How does a small protein grip a surface where greasy side chains sit among charged ones and loops leave the backbone exposed? Covering hydrocarbon usually pays, but every polar group we bury gives up water and needs a new partner. That is the problem at this site on a 5'-deoxynucleotidase.

Here is the target sequence: MDEGILEWLHLKNVARAGWVRAGVESPESVAAHSWGMSLLALHLCPQHLDLAKVLSLCLVHDLPEVRVGDLTPHDDCSTKAQDERKAMEELAPQWLSLFDEYEASSTPEAEFVKQLDKLDMGLQAKVYQQEQGIDLDEFISSAKKRISESKLSSFLE

And here is our starting minibinder, 64 residues long: QFPSFLSERPRKYDLKTALFQRALRRAREAGISSKEWEFIYDEMNAIFRKMSEEELRRLLRAFQ

Co-folded model of the target and the binder:
């Protein structure tokens, strides 16, 4: 049995901590968020970017959270980058370069995926706000502010 | 038998999430606002940070 693969798949059960703190009931998993980003990428990726790279970044960027959990800005994040990179190296060394590319925003593909991360969050916040009656304008506004591509941020209007 | 990573995975964040979700349901039933919940969450998180995995498991079993 490849226990490494089973550990990767546990990401399906890691809750998005920001939603838990915001009072969202039955919040999406980190894996669901990554899937949402991947779907948005299929729909929105510019033709000049490498779609396979973009999709790969979406899928793997949060994989270390299967070990360290998802952290909010209100948690102690003093060792987060170090802990996540160490976890990624142990979990999936073959994808460590993709993880590093995403973290550094070192390519146009990584920059685009960083914006998809915020777009997925903002869209999910709109869904929760409508379905559960929770005021999540802070999340929506944050996403709008951090998306530089107006074509993407227009989905949050 | 479950795979060994499932029995030995980092359990603290899973246990905390389960406890938070149960507490949230009670808070929503009591009419606690989302902003009030954020303060409750932060206070609970500070307490849970000091607890061991075994203490959190015990609390989860007791907290329905």
């Amino acid at each position: 049995m490849d226990e490494g693969i089973l550990e990767w798949l546990h990401l399906k059960n890691v809750a998005r901590a920001g939603w838990v703190r915001a009072g969202v009931e039955s919040p999406e998993s980190v894996a669901a968020h990554s899937w949402g980003m991947s779907l948005l990428a299929l729909h929105l990726c510019p033709q000049h970017l490498d779609l396979a790279k973009v999709l790969s970044l979406c899928l793997v960027h949060d994989l270390p959270e299967v070990r360290v959990g998802d952290l909010t800005p209100h948690d102690d994040c003093s060792t987060k980058a170090q802990d996540e990179r160490k976890a990624m190296e142990e979990l999936a060394p073959q994808w460590l370069s993709l993880f590093d590319e995403y973290e550094a925003s070192s390519t146009p593909e990584a920059e685009f995926v960083k914006q998809l991360d915020k777009l997925d969050m903002g869209l999910q916040a709109k869904v929760y706000q409508q379905e559960q009656g929770i005021d999540l304008d802070e999340f929506i506004s944050s996403a709008k502010k951090r998306i530089s591509e107006s074509k993407l941020s227009s989905f949050l209007e | 038998q479950f795979p060994s990573f499932l029995s030995e995975r980092p359990r603290k964040y899973d246990l905390k999430t389960a406890l938070f979700q149960r507490a949230l349901r009670r808070a929503r039933e009591a009419g606690i606002s989302s902003k009030e919940w954020e303060f409750i969450y932060d206070e609970m998180n500070a307490i849970f940070r000091k607890m061991s995995e075994e203490e959190l498991r015990r609390l989860l079993r007791a907290f329905q």

Every structure and outcome we discuss is a computed prediction, and none has been confirmed by experiment.

The binder meets the target with an N-terminal loop and two helices. At each step we make one or more substitutions in the binder and compare the result with the parent, the best design so far.

## Step 1: Both helices

Leu24Ile+Lys35Met+Trp37His+Glu38Leu is predicted to make the binder far less potent than the parent. In the parent, Leu24 rests on the target's Gly23 and Glu25, Trp37 hydrogen-bonds to the backbone of target Val20 and Arg21, and Lys35 and Glu38 pair with target Glu138 and Arg21. The variant cannot be placed reliably on the target, so we cannot trace the damage to any one substitution. We keep the parent.

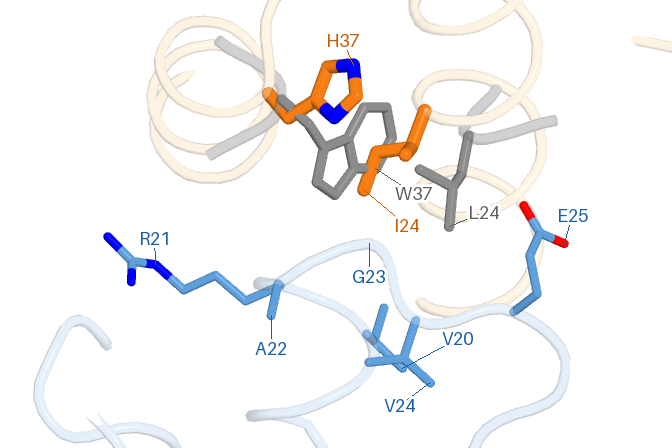
Trp37His and Leu24Ile beside target Val20 to Glu25, with old side chains gray, new ones orange and target residues blue. Here and below, any dashes link polar atoms that lie close in one sampled model; the discussion ignores those that don't recur across predictions.

## Step 2: Aromatics at 5 and 37

For Phe5Trp+Trp37Tyr, we'd expect binding on par with the parent's. Trp5, in the loop, keeps the target's Leu6 but leaves its Glu7. Tyr37 still covers target Gly23 without tryptophan's backbone hydrogen bonding. New packing elsewhere, including binder Thr17 on target Ala15, may compensate. The parent stays.

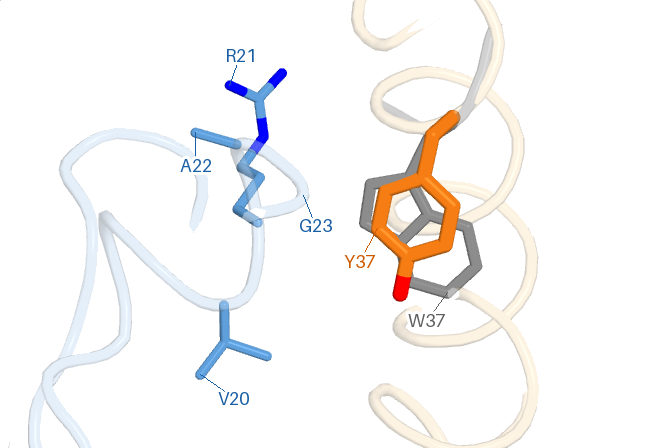
Trp37Tyr with target Val20 to Gly23.

## Step 3: Loop and helices

With Phe5Tyr+Leu24Lys+Arg25Gln+Glu38Asp, the binder is modelled to bind far more loosely. Tyr5 loses the target's Glu7, Lys24 and Gln25 lose touch with its Glu25, and Asp38 keeps the salt bridge to its Arg21 but not the packing. The whole binder shifts, taking Tyr13 off target Val66 and Val68. The cause could lie with any of these substitutions, and we take none forward.

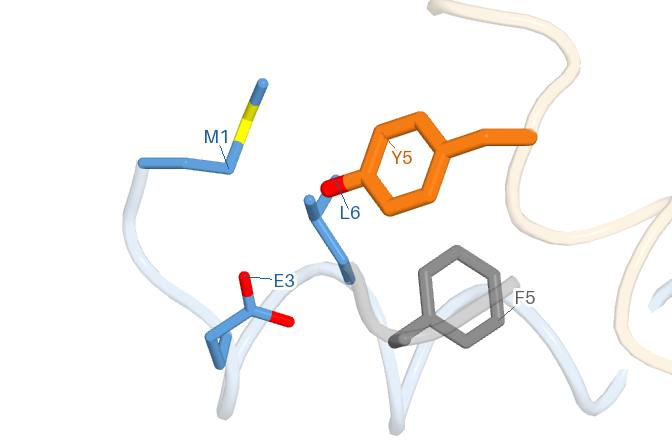
Phe5Tyr near target Met1, Glu3 and Leu6, with the old binder laid onto the new pose.

## Step 4: Positions 19 and 24

Introducing Leu19Ile+Leu24Ile increases the predicted affinity. Position 19 has no lasting contact with the target before or after. Ile24 keeps target Gly23 and trades Glu25 for Val20, a more natural partner for a hydrocarbon side chain, while binder Thr17 settles on target Ala15. Better hydrophobic packing is a plausible reason, although Ile19 could act through the binder's own fold. This becomes the parent.

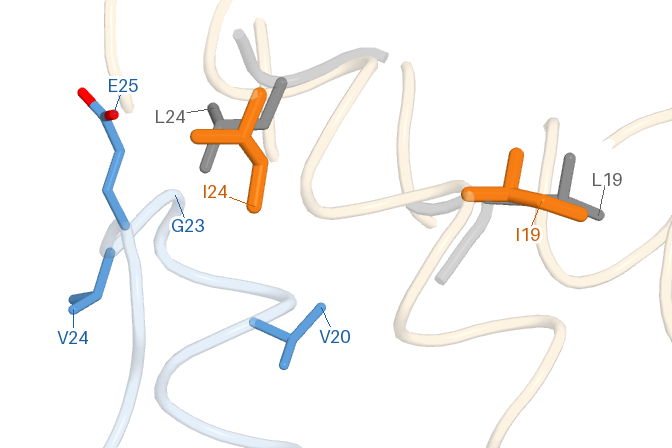
Leu24Ile and Leu19Ile with target Val20, Gly23, Val24 and Glu25.

## Step 5: The ring at 37

Trp37Phe should leave the binder about as potent as the parent. Phenylalanine, on the second helix, still lies on the target's Gly23 but has no donor for the backbone of Val20 and Arg21. Other contacts adjust, with binder Ser34 bonding to the backbone of target Ala22. Together with the tyrosine variant, this suggests the indole's hydrogen bonding is dispensable. We stay with tryptophan.

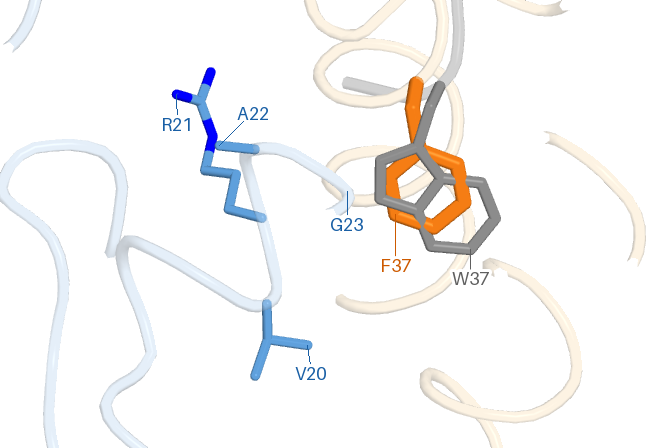
Trp37Phe with target Val20 to Gly23.

## Step 6: Polar replacements

For Leu6Asn+Gln21Arg+Arg28Ser+Glu38Asp, we'd expect much weaker binding than the parent's. Asn6 gives up a faint touch on target Glu3. The binder's new Arg21 keeps target Pro27 but loses glutamine's bonds to the backbone of Val24 and Ser26. Ser28 lacks arginine's links to target Glu25, Gln132 and Ile134, and Asp38 again keeps only its salt bridge. Binder Phe20 and Ile24 also leave target Val20. The losses may well add up, and the parent stands.

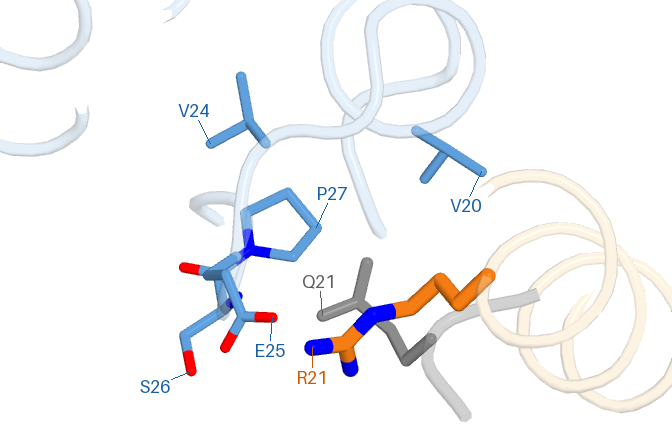
Gln21Arg with target Val20 and Val24 to Pro27.

## Step 7: Position 13

With Tyr13Gln, the binder is predicted to bind as before. The tyrosine, on the first helix, lies against the target's Val14, Val66 and Gly69 and bonds to the Val66 backbone. Glutamine retains only Gly69. The contacts don't explain why this costs so little, a reminder that a well-connected residue need not be essential. Tyr13 remains.

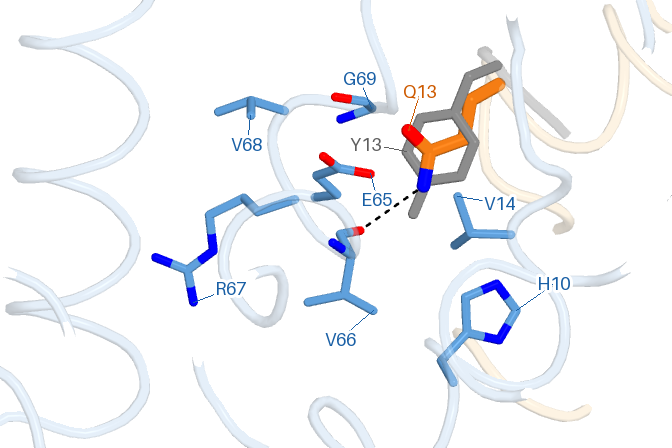
Tyr13Gln with target His10, Val14 and Glu65 to Gly69.

## Step 8: Tyrosines at 28 and 38

Introducing Arg28Tyr+Glu38Tyr lowers the computed affinity. Both rings find partners: Tyr28 packs on the target's Gly23 and Glu25, and Tyr38 on its Arg21 and Ala22, each with new hydrogen bonding. But the salt bridges to target Glu25 and Arg21 vanish, as does the link to Gln132. Neutral rings apparently fail to repay what goes, though we can't say which position matters more. We keep the parent.

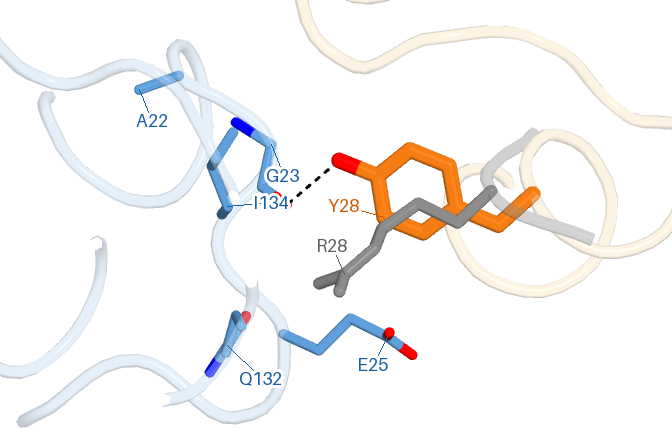
Arg28Tyr with target Gly23, Glu25, Gln132 and Ile134.

## Step 9: Position 11

Arg11His is expected to leave potency much the same. Arginine reaches from the first helix to the backbone of target Val66, whereas the shorter histidine merely brushes target His10 and Val66. That hydrogen bond seems to contribute little. The parent is unchanged.

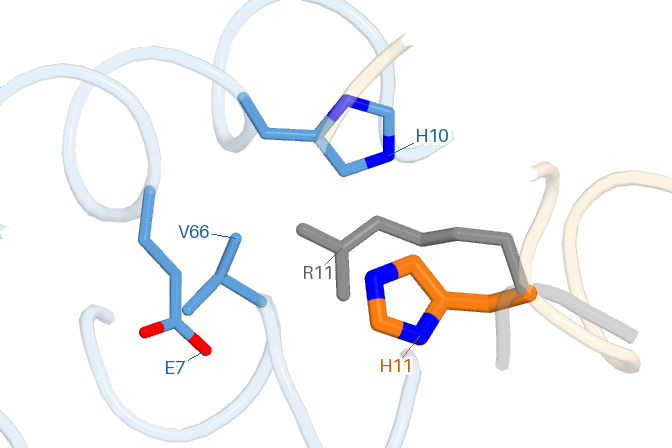
Arg11His with target Glu7, His10 and Val66.

## Step 10: Position 17

For Thr17Trp, we'd expect binding weaker than the parent's. Threonine touches the target's Ala15, and tryptophan adds its Val20. However, binder Gln21, a helical turn away, loses its bond to the backbone of target Val24. Perhaps the large ring crowds its neighbors, so the extra hydrophobic contact brings no net gain. We keep threonine.

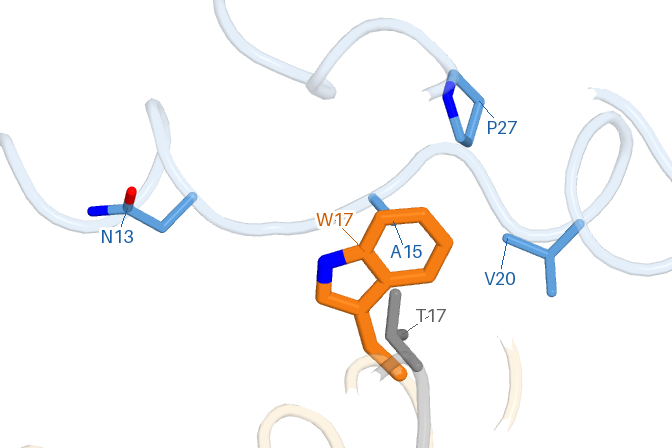
Thr17Trp with target Asn13, Ala15, Val20 and Pro27.

## Step 11: Methionines at 5 and 41

With Phe5Met+Tyr41Met, the binder is modelled to hold the target far more loosely. Met5 keeps target Leu6 and adds Glu3, and Met41 touches target Val20 and Arg21 just as tyrosine does. Elsewhere, binder Tyr13 changes partners and Gln21 loses the target's Val24 backbone. These contacts hardly explain so large a drop. A flexible chain may cover the Val20 patch less well than a flat ring, but Tyr41Met is not tested alone. We discard both substitutions.

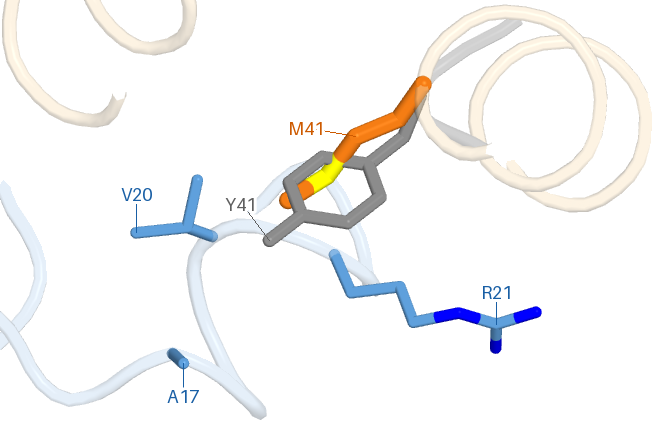
Tyr41Met with target Ala17, Val20 and Arg21.

## Step 12: Position 7

Introducing Ser7Tyr leaves the predicted affinity essentially unchanged. Neither side chain at this loop position stays in contact with the target, so the added ring presumably has nothing to grip. We retain serine.

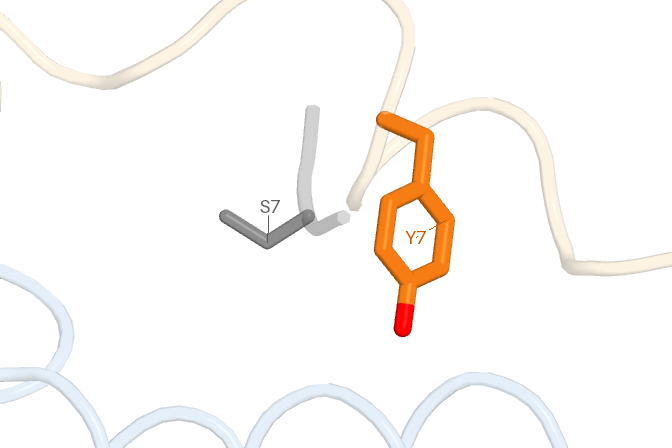
Ser7Tyr, with the old binder laid onto the new pose and no target residue close enough to draw.

## Step 13: Smaller residues at 24 and 28

Ile24Val+Arg28Gly is predicted to make the binder less potent. Valine keeps the target's Gly23 but no longer reaches Val20. Glycine loses all of arginine's contacts with target Glu25, Gln132 and Ile134, and may loosen the helix too. Every variant lacking Arg28 so far fares worse, which suggests it matters, though it always changes in company. The parent stays.

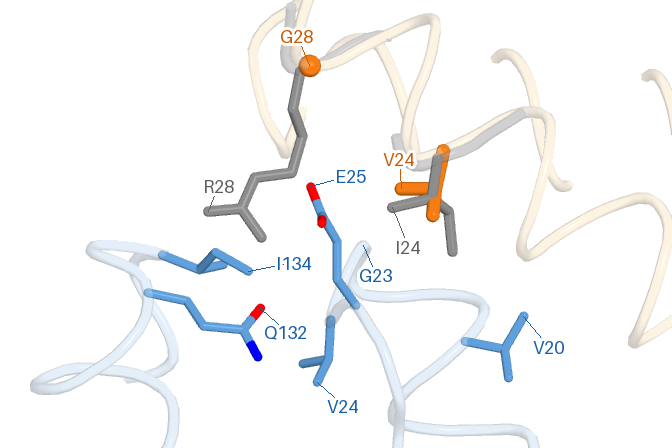
Arg28Gly and Ile24Val with target Val20, Gly23, Glu25, Gln132 and Ile134.

## Step 14: Positions 7 and 45

For Ser7Ala+Asn45Gly, we'd expect weaker binding than the parent's. Position 7 remains clear of the target, while Gly45 gives up asparagine's hydrogen bond to target Asp75. Since position 7 tolerates tyrosine, suspicion falls on position 45, through either the lost bond or a floppier second helix. Neither substitution is kept.

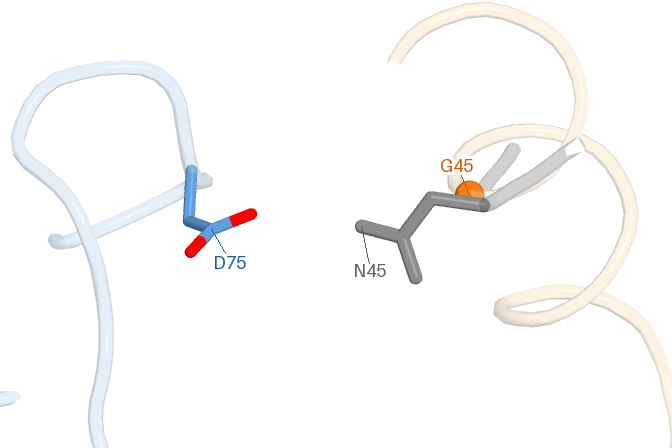
Asn45Gly with target Asp75.

## Step 15: Position 14

With Asp14Gly, the binder is predicted to bind more tightly. Aspartate hydrogen-bonds to the target's His10, and glycine makes no lasting contact. Around it, binder Arg9 engages target Val68 and Phe5 picks up target Glu7, while Tyr13 leaves target Val66. Perhaps the carboxylate costs more in lost water than its bond returns, or its removal lets this end of the helix settle differently. This is our new parent.

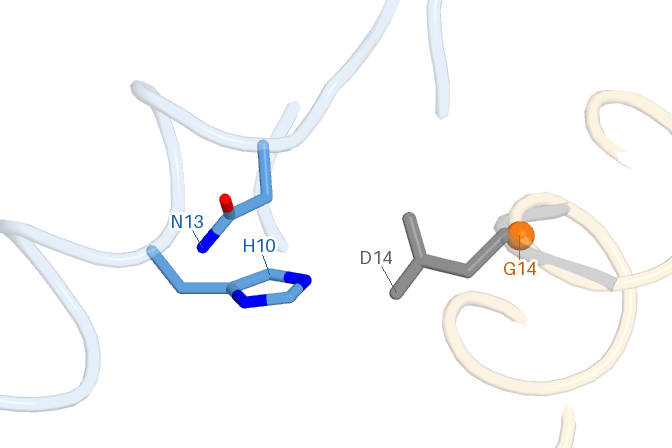
Asp14Gly with target His10 and Asn13.

## Step 16: Positions 5 and 21

Introducing Phe5Val+Gln21Glu leaves the computed affinity about where it is. Val5 loses the target's Leu6 and His10, keeps Glu7 and gains Glu3. Glu21 still rests on target Pro27 but drops the bonds to the Val24 and Ser26 backbone. Unless the two effects cancel, neither the ring nor those bonds seem essential. We continue with the parent.

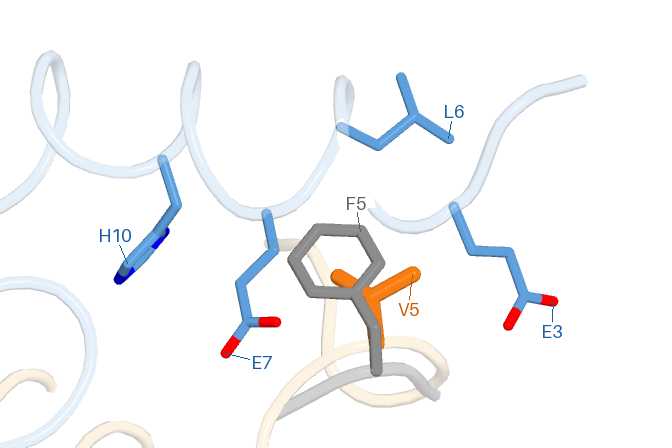
Phe5Val with target Glu3, Leu6, Glu7 and His10.

## Step 17: The charge at 9

Arg9Glu should leave the binder roughly as potent as the parent. Arginine packs on target Val68, bonds to its backbone and pairs with target Asp83, whereas glutamate only grazes target Arg67. The contacts would suggest a loss, but an exposed salt bridge may be worth little when water competes for both charges. Arg9 stays.

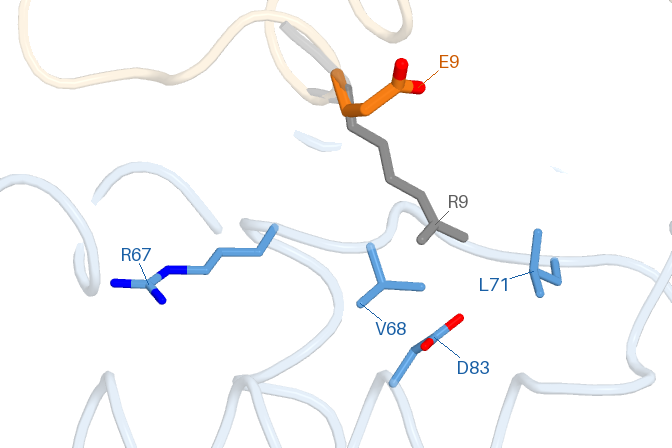
Arg9Glu with target Arg67, Val68, Leu71 and Asp83.

## Step 18: Along the binding face

For Gly14Gln+Gln21Leu+Ile24Asn+Glu38Ala, we'd expect stronger binding than the parent's. Gln14 packs on the target's His10 and bonds to its Asn13 backbone without restoring a charge. Leu21 trades backbone hydrogen bonding for packing on target Val20 and keeps Pro27. Asn24 leaves Val20 but bonds to the backbone of target Gly23, so positions 21 and 24 effectively swap hydrophobic and polar roles.

Ala38 still touches target Arg21, shedding both that salt bridge and a likely repulsion from target Glu138, which also loses its pairing with binder Lys35. No single substitution can claim the gain, and we adopt them all.

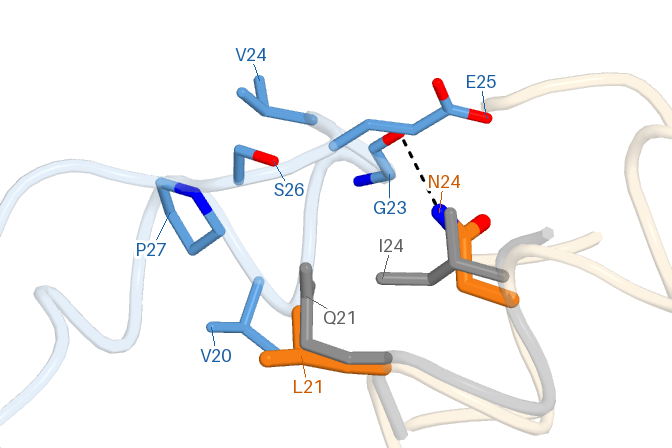
Gln21Leu and Ile24Asn with target Val20 and Gly23 to Pro27.

## What the target asks for

That design is the best overall, with a confidently modelled interface and far stronger predicted binding than the start. Its net substitutions are Asp14Gln+Leu19Ile+Gln21Leu+Leu24Asn+Glu38Ala.

Here is its sequence: QFPSFLSERPRKYQLKTAIFLRANRRAREAGISSKEWAFIYDEMNAIFRKMSEEELRRLLRAFQ

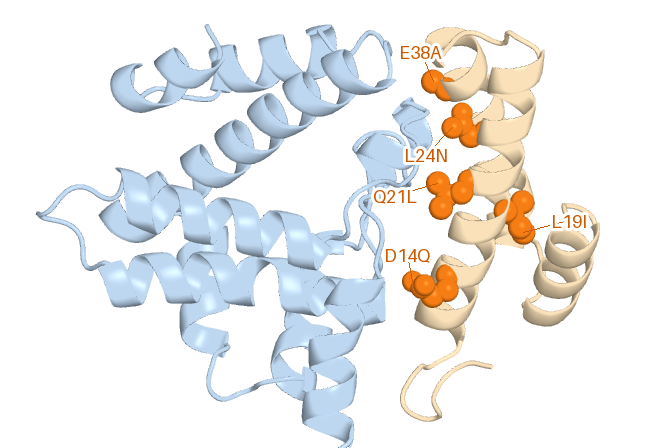
The final complex, target pale blue and binder pale orange, with side chains that differ from the start as orange spheres.

The predictions favor hydrophobic cover around the target's Val20, Arg21, Gly23 and Pro27, supplied by binder Phe20, Leu21, Tyr41 and an aromatic ring at 37. Around that patch they favor matched polar partners: Arg28 for target Glu25, Asn45 for target Asp75, and an uncharged residue at 14, beside target His10. Position 24 can be isoleucine or, alongside Leu21, asparagine. Binder Asp42 pairs with target Arg21, though it is never varied, and the best design needs only alanine at 38.

Positions 7, 9, 11 and 13 tolerate the single substitutions tried. The predictions argue against aspartate at 14 and tryptophan at 17. Less certainly, because other substitutions come with them, they also argue against replacing Arg28, shortening 38 to aspartate, or putting methionine at 41 or glycine at 45.